Q: A phenylalanine sits in a loop at the binding site of our target, a peptidylprolyl isomerase from Iodobacter. What does a 73-residue minibinder need in order to fit around it?

The target sequence: MKILSFLLSLFILASCASTDTRPKQYLVSHIMCTTEQEANQALLRVQAAEPFEDVAKAMSTDPGTKNKGGRIAQWSAADAFSANFANEVKQLNIGQISAKPVKTEFGWHIVRVDAIQ

The starting binder: MLSRDEFYRLLRRIFPDIEESMMDRYWRVYEEAEEEGLDLEEALERAFAAQTPNKESQREYFEKMMRLIEEEQ

Folding the sequences together gives this model.
């Protein structure tokens, strides 16, 4: 019983794996659409080499980023984003665009990670 | 508490090119919060939390709205 208690204490100390490093910060752009069909159209345009920023200005419904080419101004840790959006951000490499639309309670998103620090 | 016309006018100062359908989405959340008994600040915070996937953006827009209201008092 005391040996198990000691081992549990060691696991608690080890579970403080949050070290001196800060959480990753992401700089992210997105195109938000009302429907999956619209988001698929946005994705096709970007995949056909139309600049992401131009497609965002043409198609995004997000008033805060539409006219900025889809750029979310703030560097953000993953937990600053809604769940499905955050999961996609964590899976993308720098410069990579989501392979399919991401559904959130806000609509359908095409996501690009612009930078990680 | 804000009327719909006041809310729309202030929202356009934050988002000059916002479409009416998006303004209605913000308003409906605000109006519902008012009906639930939330005060002005709580209702606005909820309205801005409902529309964008980034919490820091939500906070920035909410704070901008609060500043605009204070300027007009």

A: That phenylalanine is the target's F106, and changing the binder lets us explore the site around it. All structures and effects on binding here come from a model, with no experiment behind them. Each variant is compared with the working design, the best one so far.

Q: What does K55E/E56R do? In the binder's helix 4, K55 hydrogen-bonds to the backbone of target D79 and A80, E56 bonds to target S76, and both rest against A80.

A: Predicted affinity is much lower, and the binder cannot be placed reliably. Reversing both charges may disturb those bonds, and a glutamate near the target's acidic D79 could be repelled.

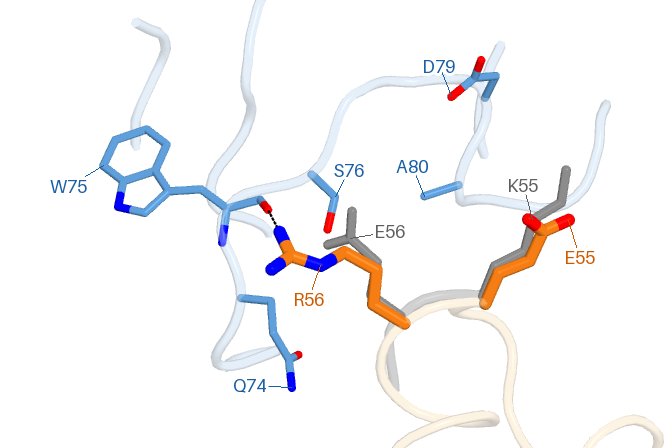
K55E/E56R beside target S76, D79 and A80, with old side chains gray, new ones orange and target residues blue. These views use one predicted model apiece and draw its polar contacts as dashes; the text counts only contacts that most of the models share.

Q: And S21R/N54H? S21, in helix 2, has no lasting contact, while the loop residue N54 lies against target I72 and F81 and hydrogen-bonds to S76.

A: Predicted affinity is higher, so this becomes the working design. R21 forms a salt bridge with target E38. H54 keeps the S76 bond, and its ring also covers target Q74 and A80. Either gain could outweigh the hydrogen bonds that binder E56 and S57 lose.

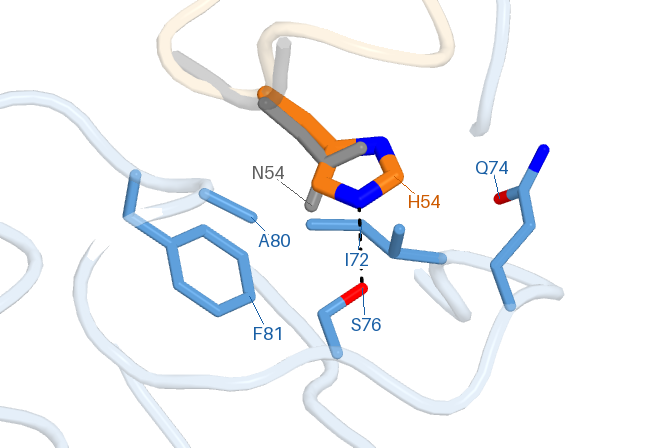
N54H among target I72, Q74, S76, A80 and F81.

Q: The binder's loop residue F15 rests on target P63 and G64, and R25 in helix 2 hydrogen-bonds to the backbone of target F106. What about F15H/R25Y?

A: The pair gives much lower predicted affinity and no dependable pose. Histidine is more polar than phenylalanine, and tyrosine may be unable to reproduce arginine's bond; either could be responsible.

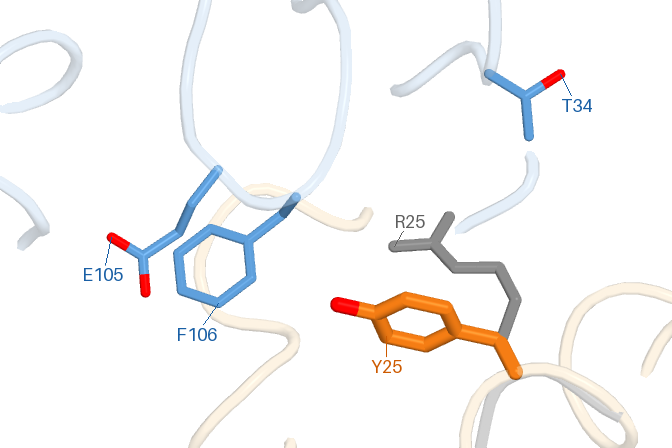
R25Y near target T34, E105 and F106, with the variant laid onto the earlier design's pose.

Q: How does A50L/E60G fare? A50, in helix 3, only grazes target F106, and E60, in helix 4, hydrogen-bonds to target Q74.

A: Predicted affinity is much lower. Leucine gains no firmer hold on F106, while glycine gives up the Q74 bond and may also loosen the helix.

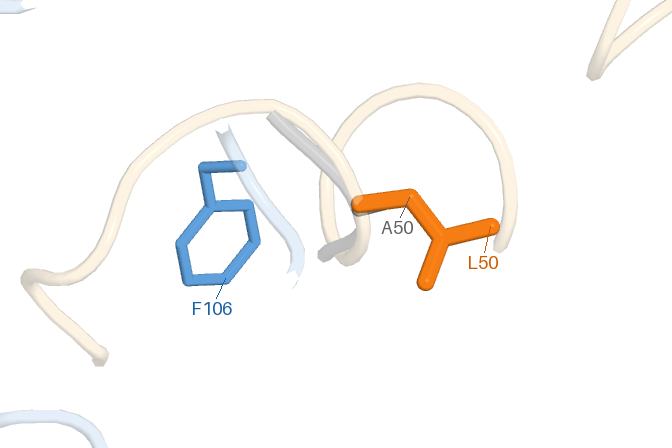
A50L next to target F106.

Q: What about A49Y/K55V? A49, also in helix 3, brushes target F106, and K55 holds target D79 and A80.

A: Here predicted affinity is far lower. Y49 still only brushes F106. V55 retains the backbone bond and packing with A80 but loses the bond to D79, which a short hydrocarbon side chain cannot supply. That loss plausibly contributes.

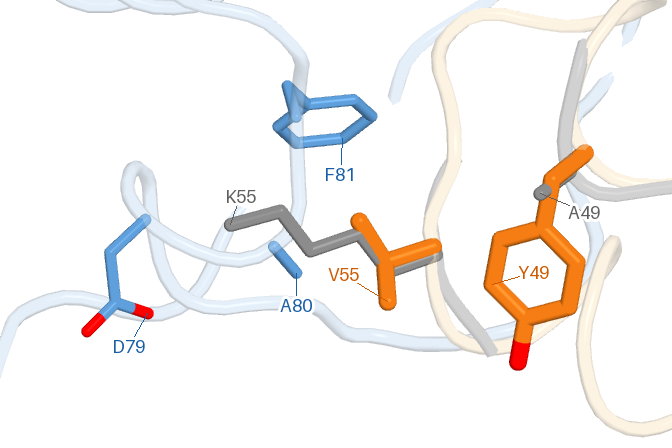
A49Y/K55V with target D79, A80 and F81.

Q: F15V/E19D changes the ring on target P63 and G64, along with a loop glutamate that just reaches target K66. What happens?

A: Predicted affinity is much lower, with no trustworthy placement. Valine probably covers less of the proline than a flat ring does, though the shorter acid at 19 may matter too.

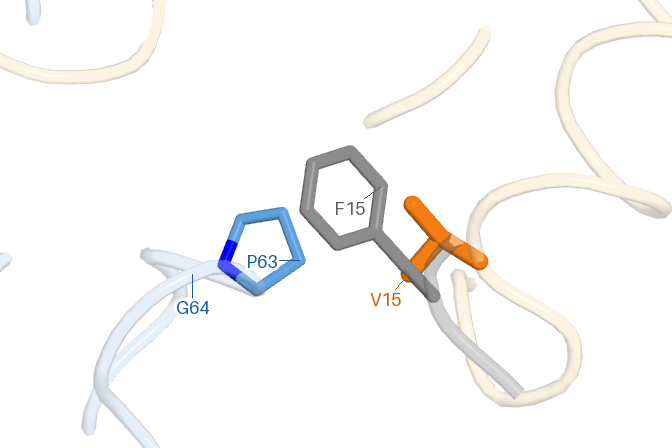
F15V beside target P63 and G64.

Q: And F15I/E19S, at the same two positions?

A: Again the predicted affinity is far lower and the pose uncertain. Isoleucine is strongly hydrophobic, so oiliness alone may not suffice at 15, but the serine's effect cannot be separated out.

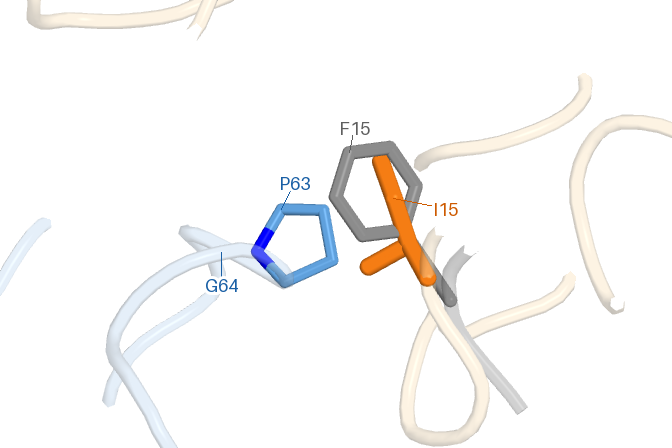
F15I near target P63 and G64, with the variant superimposed on the earlier design's pose.

Q: S57, in helix 4, now makes only glancing contact with target I72 and Q74. What does S57P do?

A: It gives lower predicted affinity. P57 has no steady partner, binder H54 slips off target Q74 and A80, and binder M22 leaves target T61. New contacts appear, from binder Y26, K55 and E60 to target P63, F81 and K68 respectively, but apparently do not compensate. Proline's rigid backbone may shift how the binder sits.

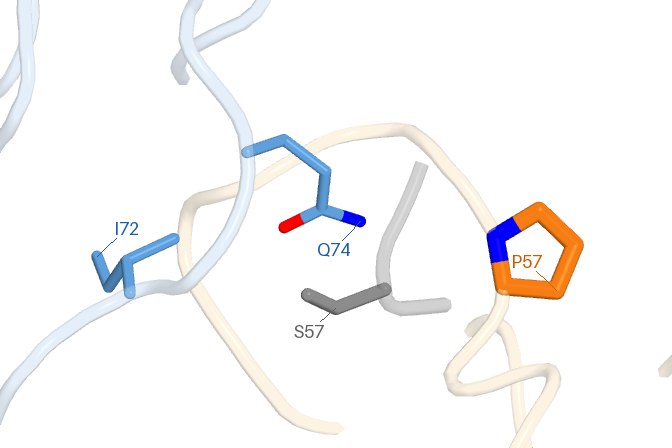
S57P near target I72 and Q74.

Q: What about E19L alone, replacing the glutamate at the fringe of target K66?

A: Predicted affinity is higher, and L19 joins R21 and H54 in the working design. The leucine settles against target T61. Threonine has a methyl group to offer a nonpolar neighbour, and that contact seems worth more than a marginal approach to the lysine.

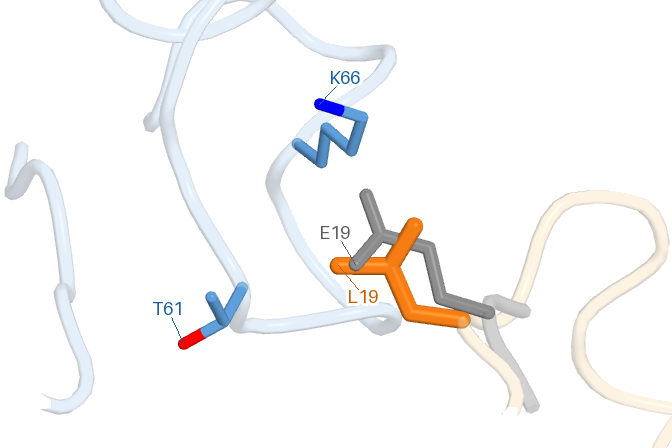
E19L with target T61 and K66.

Q: A49H/A50R replaces both alanines that skim target F106. How does it compare?

A: Its predicted affinity is lower. Both larger side chains still only skim F106, so the added bulk brings no real packing. The contacts do not explain the drop.

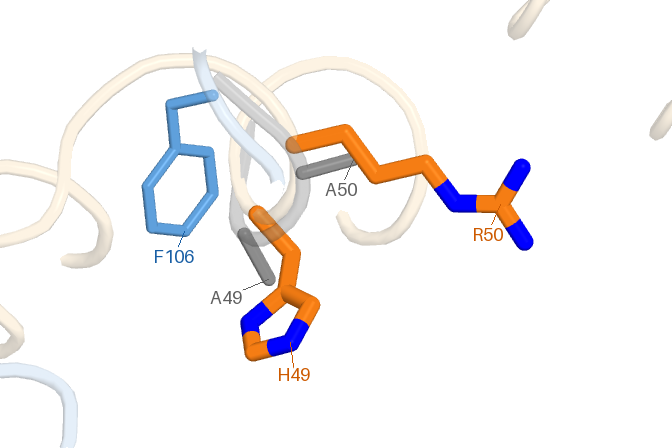
A49H/A50R beside target F106.

Q: The binder's loop residue D17 hydrogen-bonds to target N67, and R25 to the backbone of target F106. What about D17E/R25K, which preserves both charges?

A: Predicted affinity is much lower. Both hydrogen bonds survive, but binder L19 loses target T61 and binder R21 loses its salt bridge with target E38. Perhaps side chains of different reach keep their partners only by pulling neighbouring residues out of position.

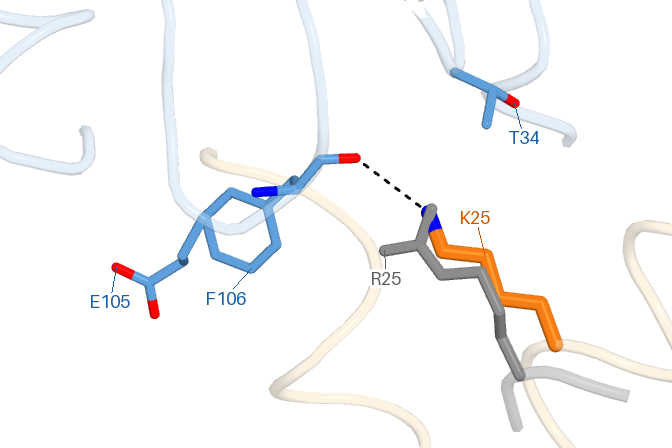
R25K near target T34, E105 and F106.

Q: And L19P/E56G? L19 lies on target T61, and E56 now leans on target Q74.

A: The variant has lower predicted affinity. P19 leaves T61, G56 hardly reaches Q74, and the salt bridge from binder R21 to target E38 disappears. Binder M22 and Y26 pick up target P63, seemingly too little in exchange.

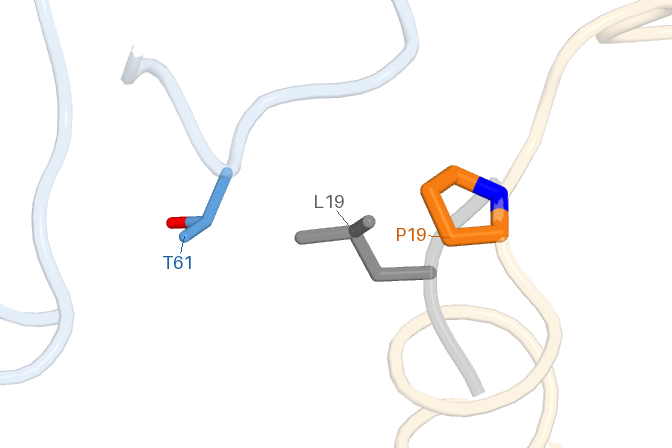
L19P beside target T61.

Q: What does T52Y/K55V do? The loop residue T52 lightly touches target D62 and F106, while K55 bonds to target D79 and A80.

A: Predicted affinity is far lower, and no convincing pose emerges. Tyrosine may crowd this loop. Valine at 55 has now appeared in two much weaker predictions, which casts suspicion on it without isolating it.

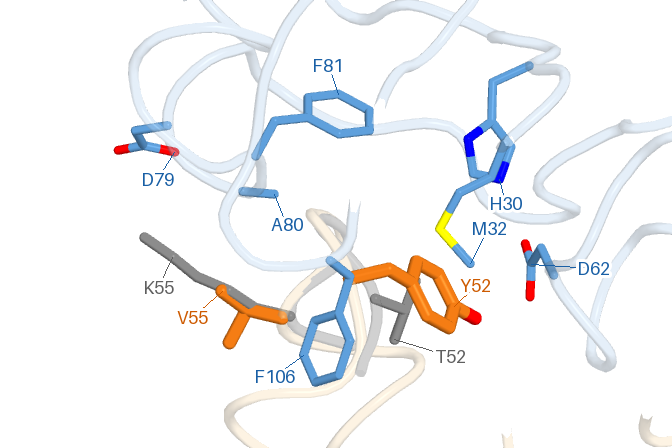
T52Y/K55V with target D62, D79, A80 and F106.

Q: Q51, in helix 3, has slight contact with target M32 and F106, and the binder's Y61, in helix 4, rests on target G64. What about Q51D/Y61I?

A: This yields much lower predicted affinity, without a reliable placement. A negative charge may be unwelcome beside those nonpolar target residues, or isoleucine may lie less well than a ring against glycine's exposed backbone.

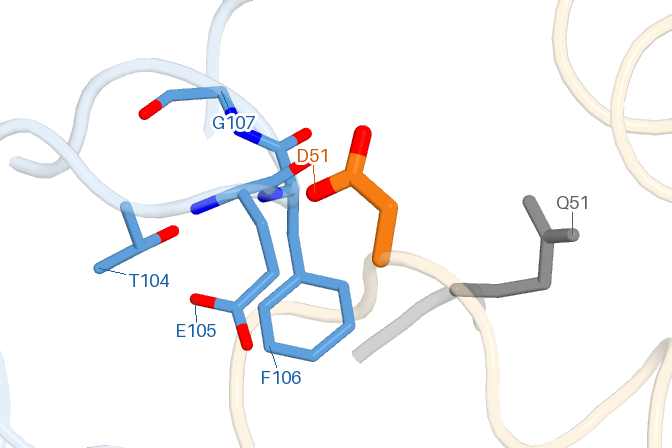
Q51D near target E105 and F106, with the variant overlaid on the earlier design's pose.

Q: Q51I/P53Y changes that glutamine along with the loop proline. P53 nestles among target H30, F85, F106 and H109 and shares a backbone hydrogen bond with S82. What follows?

A: Predicted affinity is much lower. Y53 lies against target F81, S82 and F106, losing H30, F85, H109 and the backbone bond. I51 reaches target P63, but binder Y61 leaves target G64. The aromatic pocket probably suits compact proline, as befits an enzyme that acts on prolines.

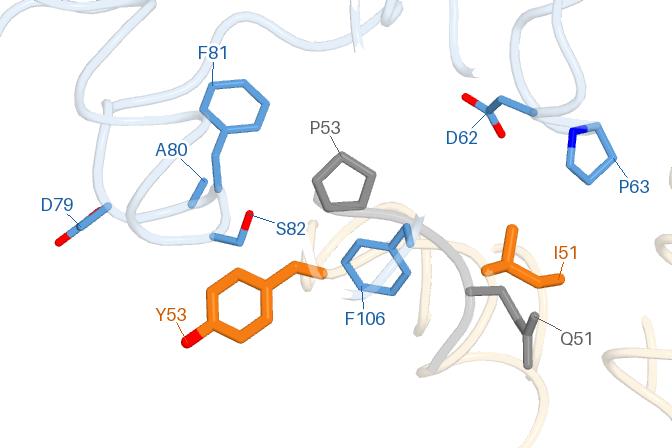
Q51I/P53Y with target P63, F81, S82 and F106.

Q: How about D17K/Y61W, at the binder's contacts with target N67 and G64?

A: Predicted affinity is far lower, and the binder's position is unresolved. The reversed charge at 17 could disrupt the N67 bond, or tryptophan could be too large at 61.

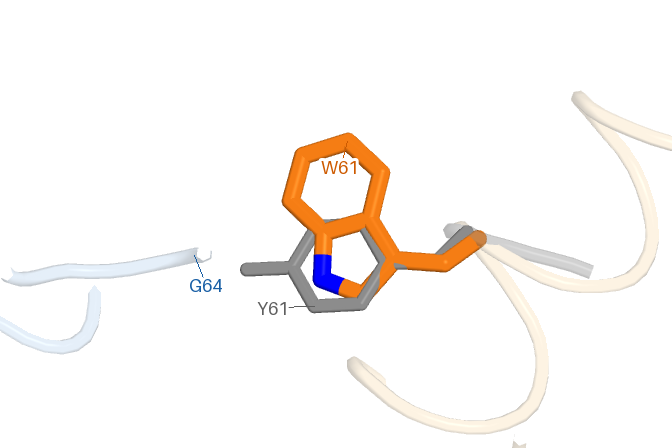
Y61W beside target G64.

Q: And F15Y/R25L, changing the ring on target P63 and G64 and the bond to the backbone of target F106?

A: It has much lower predicted affinity and no credible pose. Tyrosine keeps the ring and adds a hydroxyl, whereas leucine's side chain cannot hydrogen-bond at all. Losing R25's bond is a plausible cause, though the hydroxyl may also fit badly.

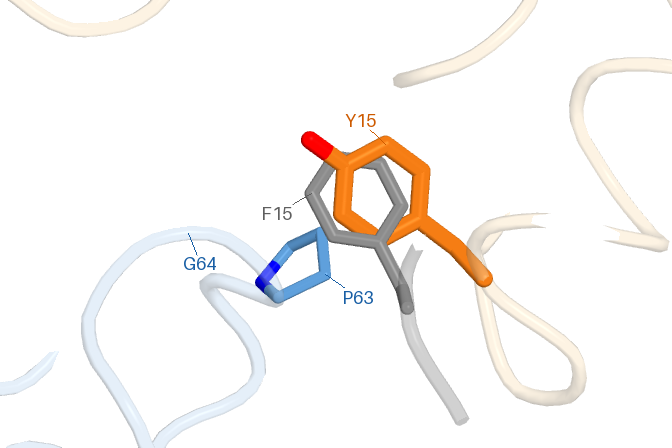
F15Y next to target P63 and G64.

Q: E45, in helix 3, has no persistent contact with the target. What does E45R do?

A: Predicted affinity is lower. R45 finds no partner either, so the contacts offer no explanation. The charge reversal might affect the binder's own fold.

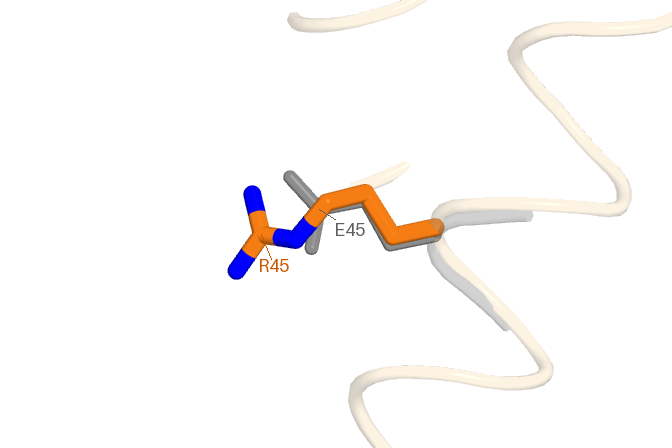
E45R, with no target residue close enough to be drawn.

Q: What about V29A/Q51N? V29, in helix 2, makes no steady target contact, and Q51 grazes target M32 and F106.

A: Predicted affinity is much higher, making this the working design. A29 stays clear of the target and N51 only grazes F106, so the changes lie elsewhere. Binder Y26 gains target P63, and binder P53 gains target M32 while giving up F85 and the S82 bond. Binder H54 also leaves target A80. Smaller side chains may let the binder settle more favorably, but neither substitution can be credited alone.

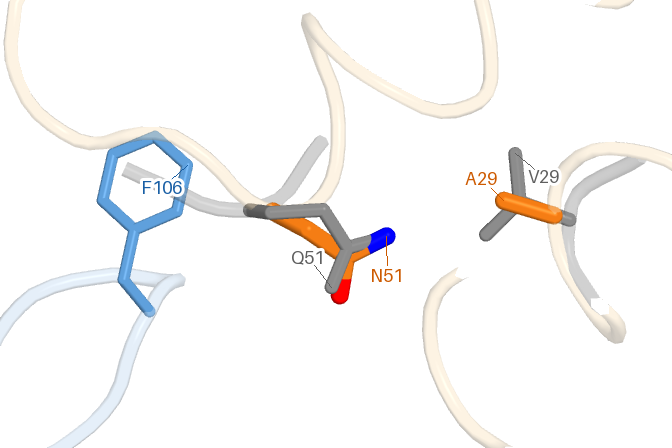
V29A/Q51N with target F106.

Q: Which design comes out best overall?

A: The one carrying E19L/S21R/V29A/Q51N/N54H. Its predicted affinity is much higher than the starting binder's, and its interface is modelled with confidence.

Its sequence: MLSRDEFYRLLRRIFPDILERMMDRYWRAYEEAEEEGLDLEEALERAFAANTPHKESQREYFEKMMRLIEEEQ

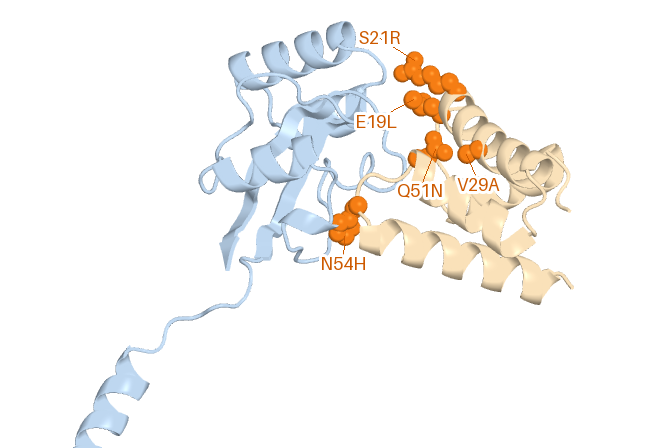
The final complex, with the target pale blue, the binder pale orange and side chains that differ from the start as orange spheres.

Q: So what does this target want from a binder?

A: The predictions favor a compact proline at binder position 53, among target H30, M32, F106 and H109. Next to it, they favor H54 covering target I72, Q74 and F81 and bonding to S76, K55 holding the backbone of target D79 and A80, and E60 bonding to target Q74.

The target's loop from T61 to G64 takes nonpolar and aromatic side chains: binder F15, I18 and Y26 on P63, and binder L19 and M22 on T61. Binder arginines at 21 and 25 reach target E38 and the backbone of F106. Smaller residues at 29 and 51 are favored as a pair.

The predictions discourage extra bulk at binder positions 49, 50, 52 and 53, proline at 57, arginine at 45, glycine at 56 or 60, and replacing F15, D17, R25, K55 or Y61. Most of that evidence comes from paired substitutions, so it is firmer for the combinations than for any one residue.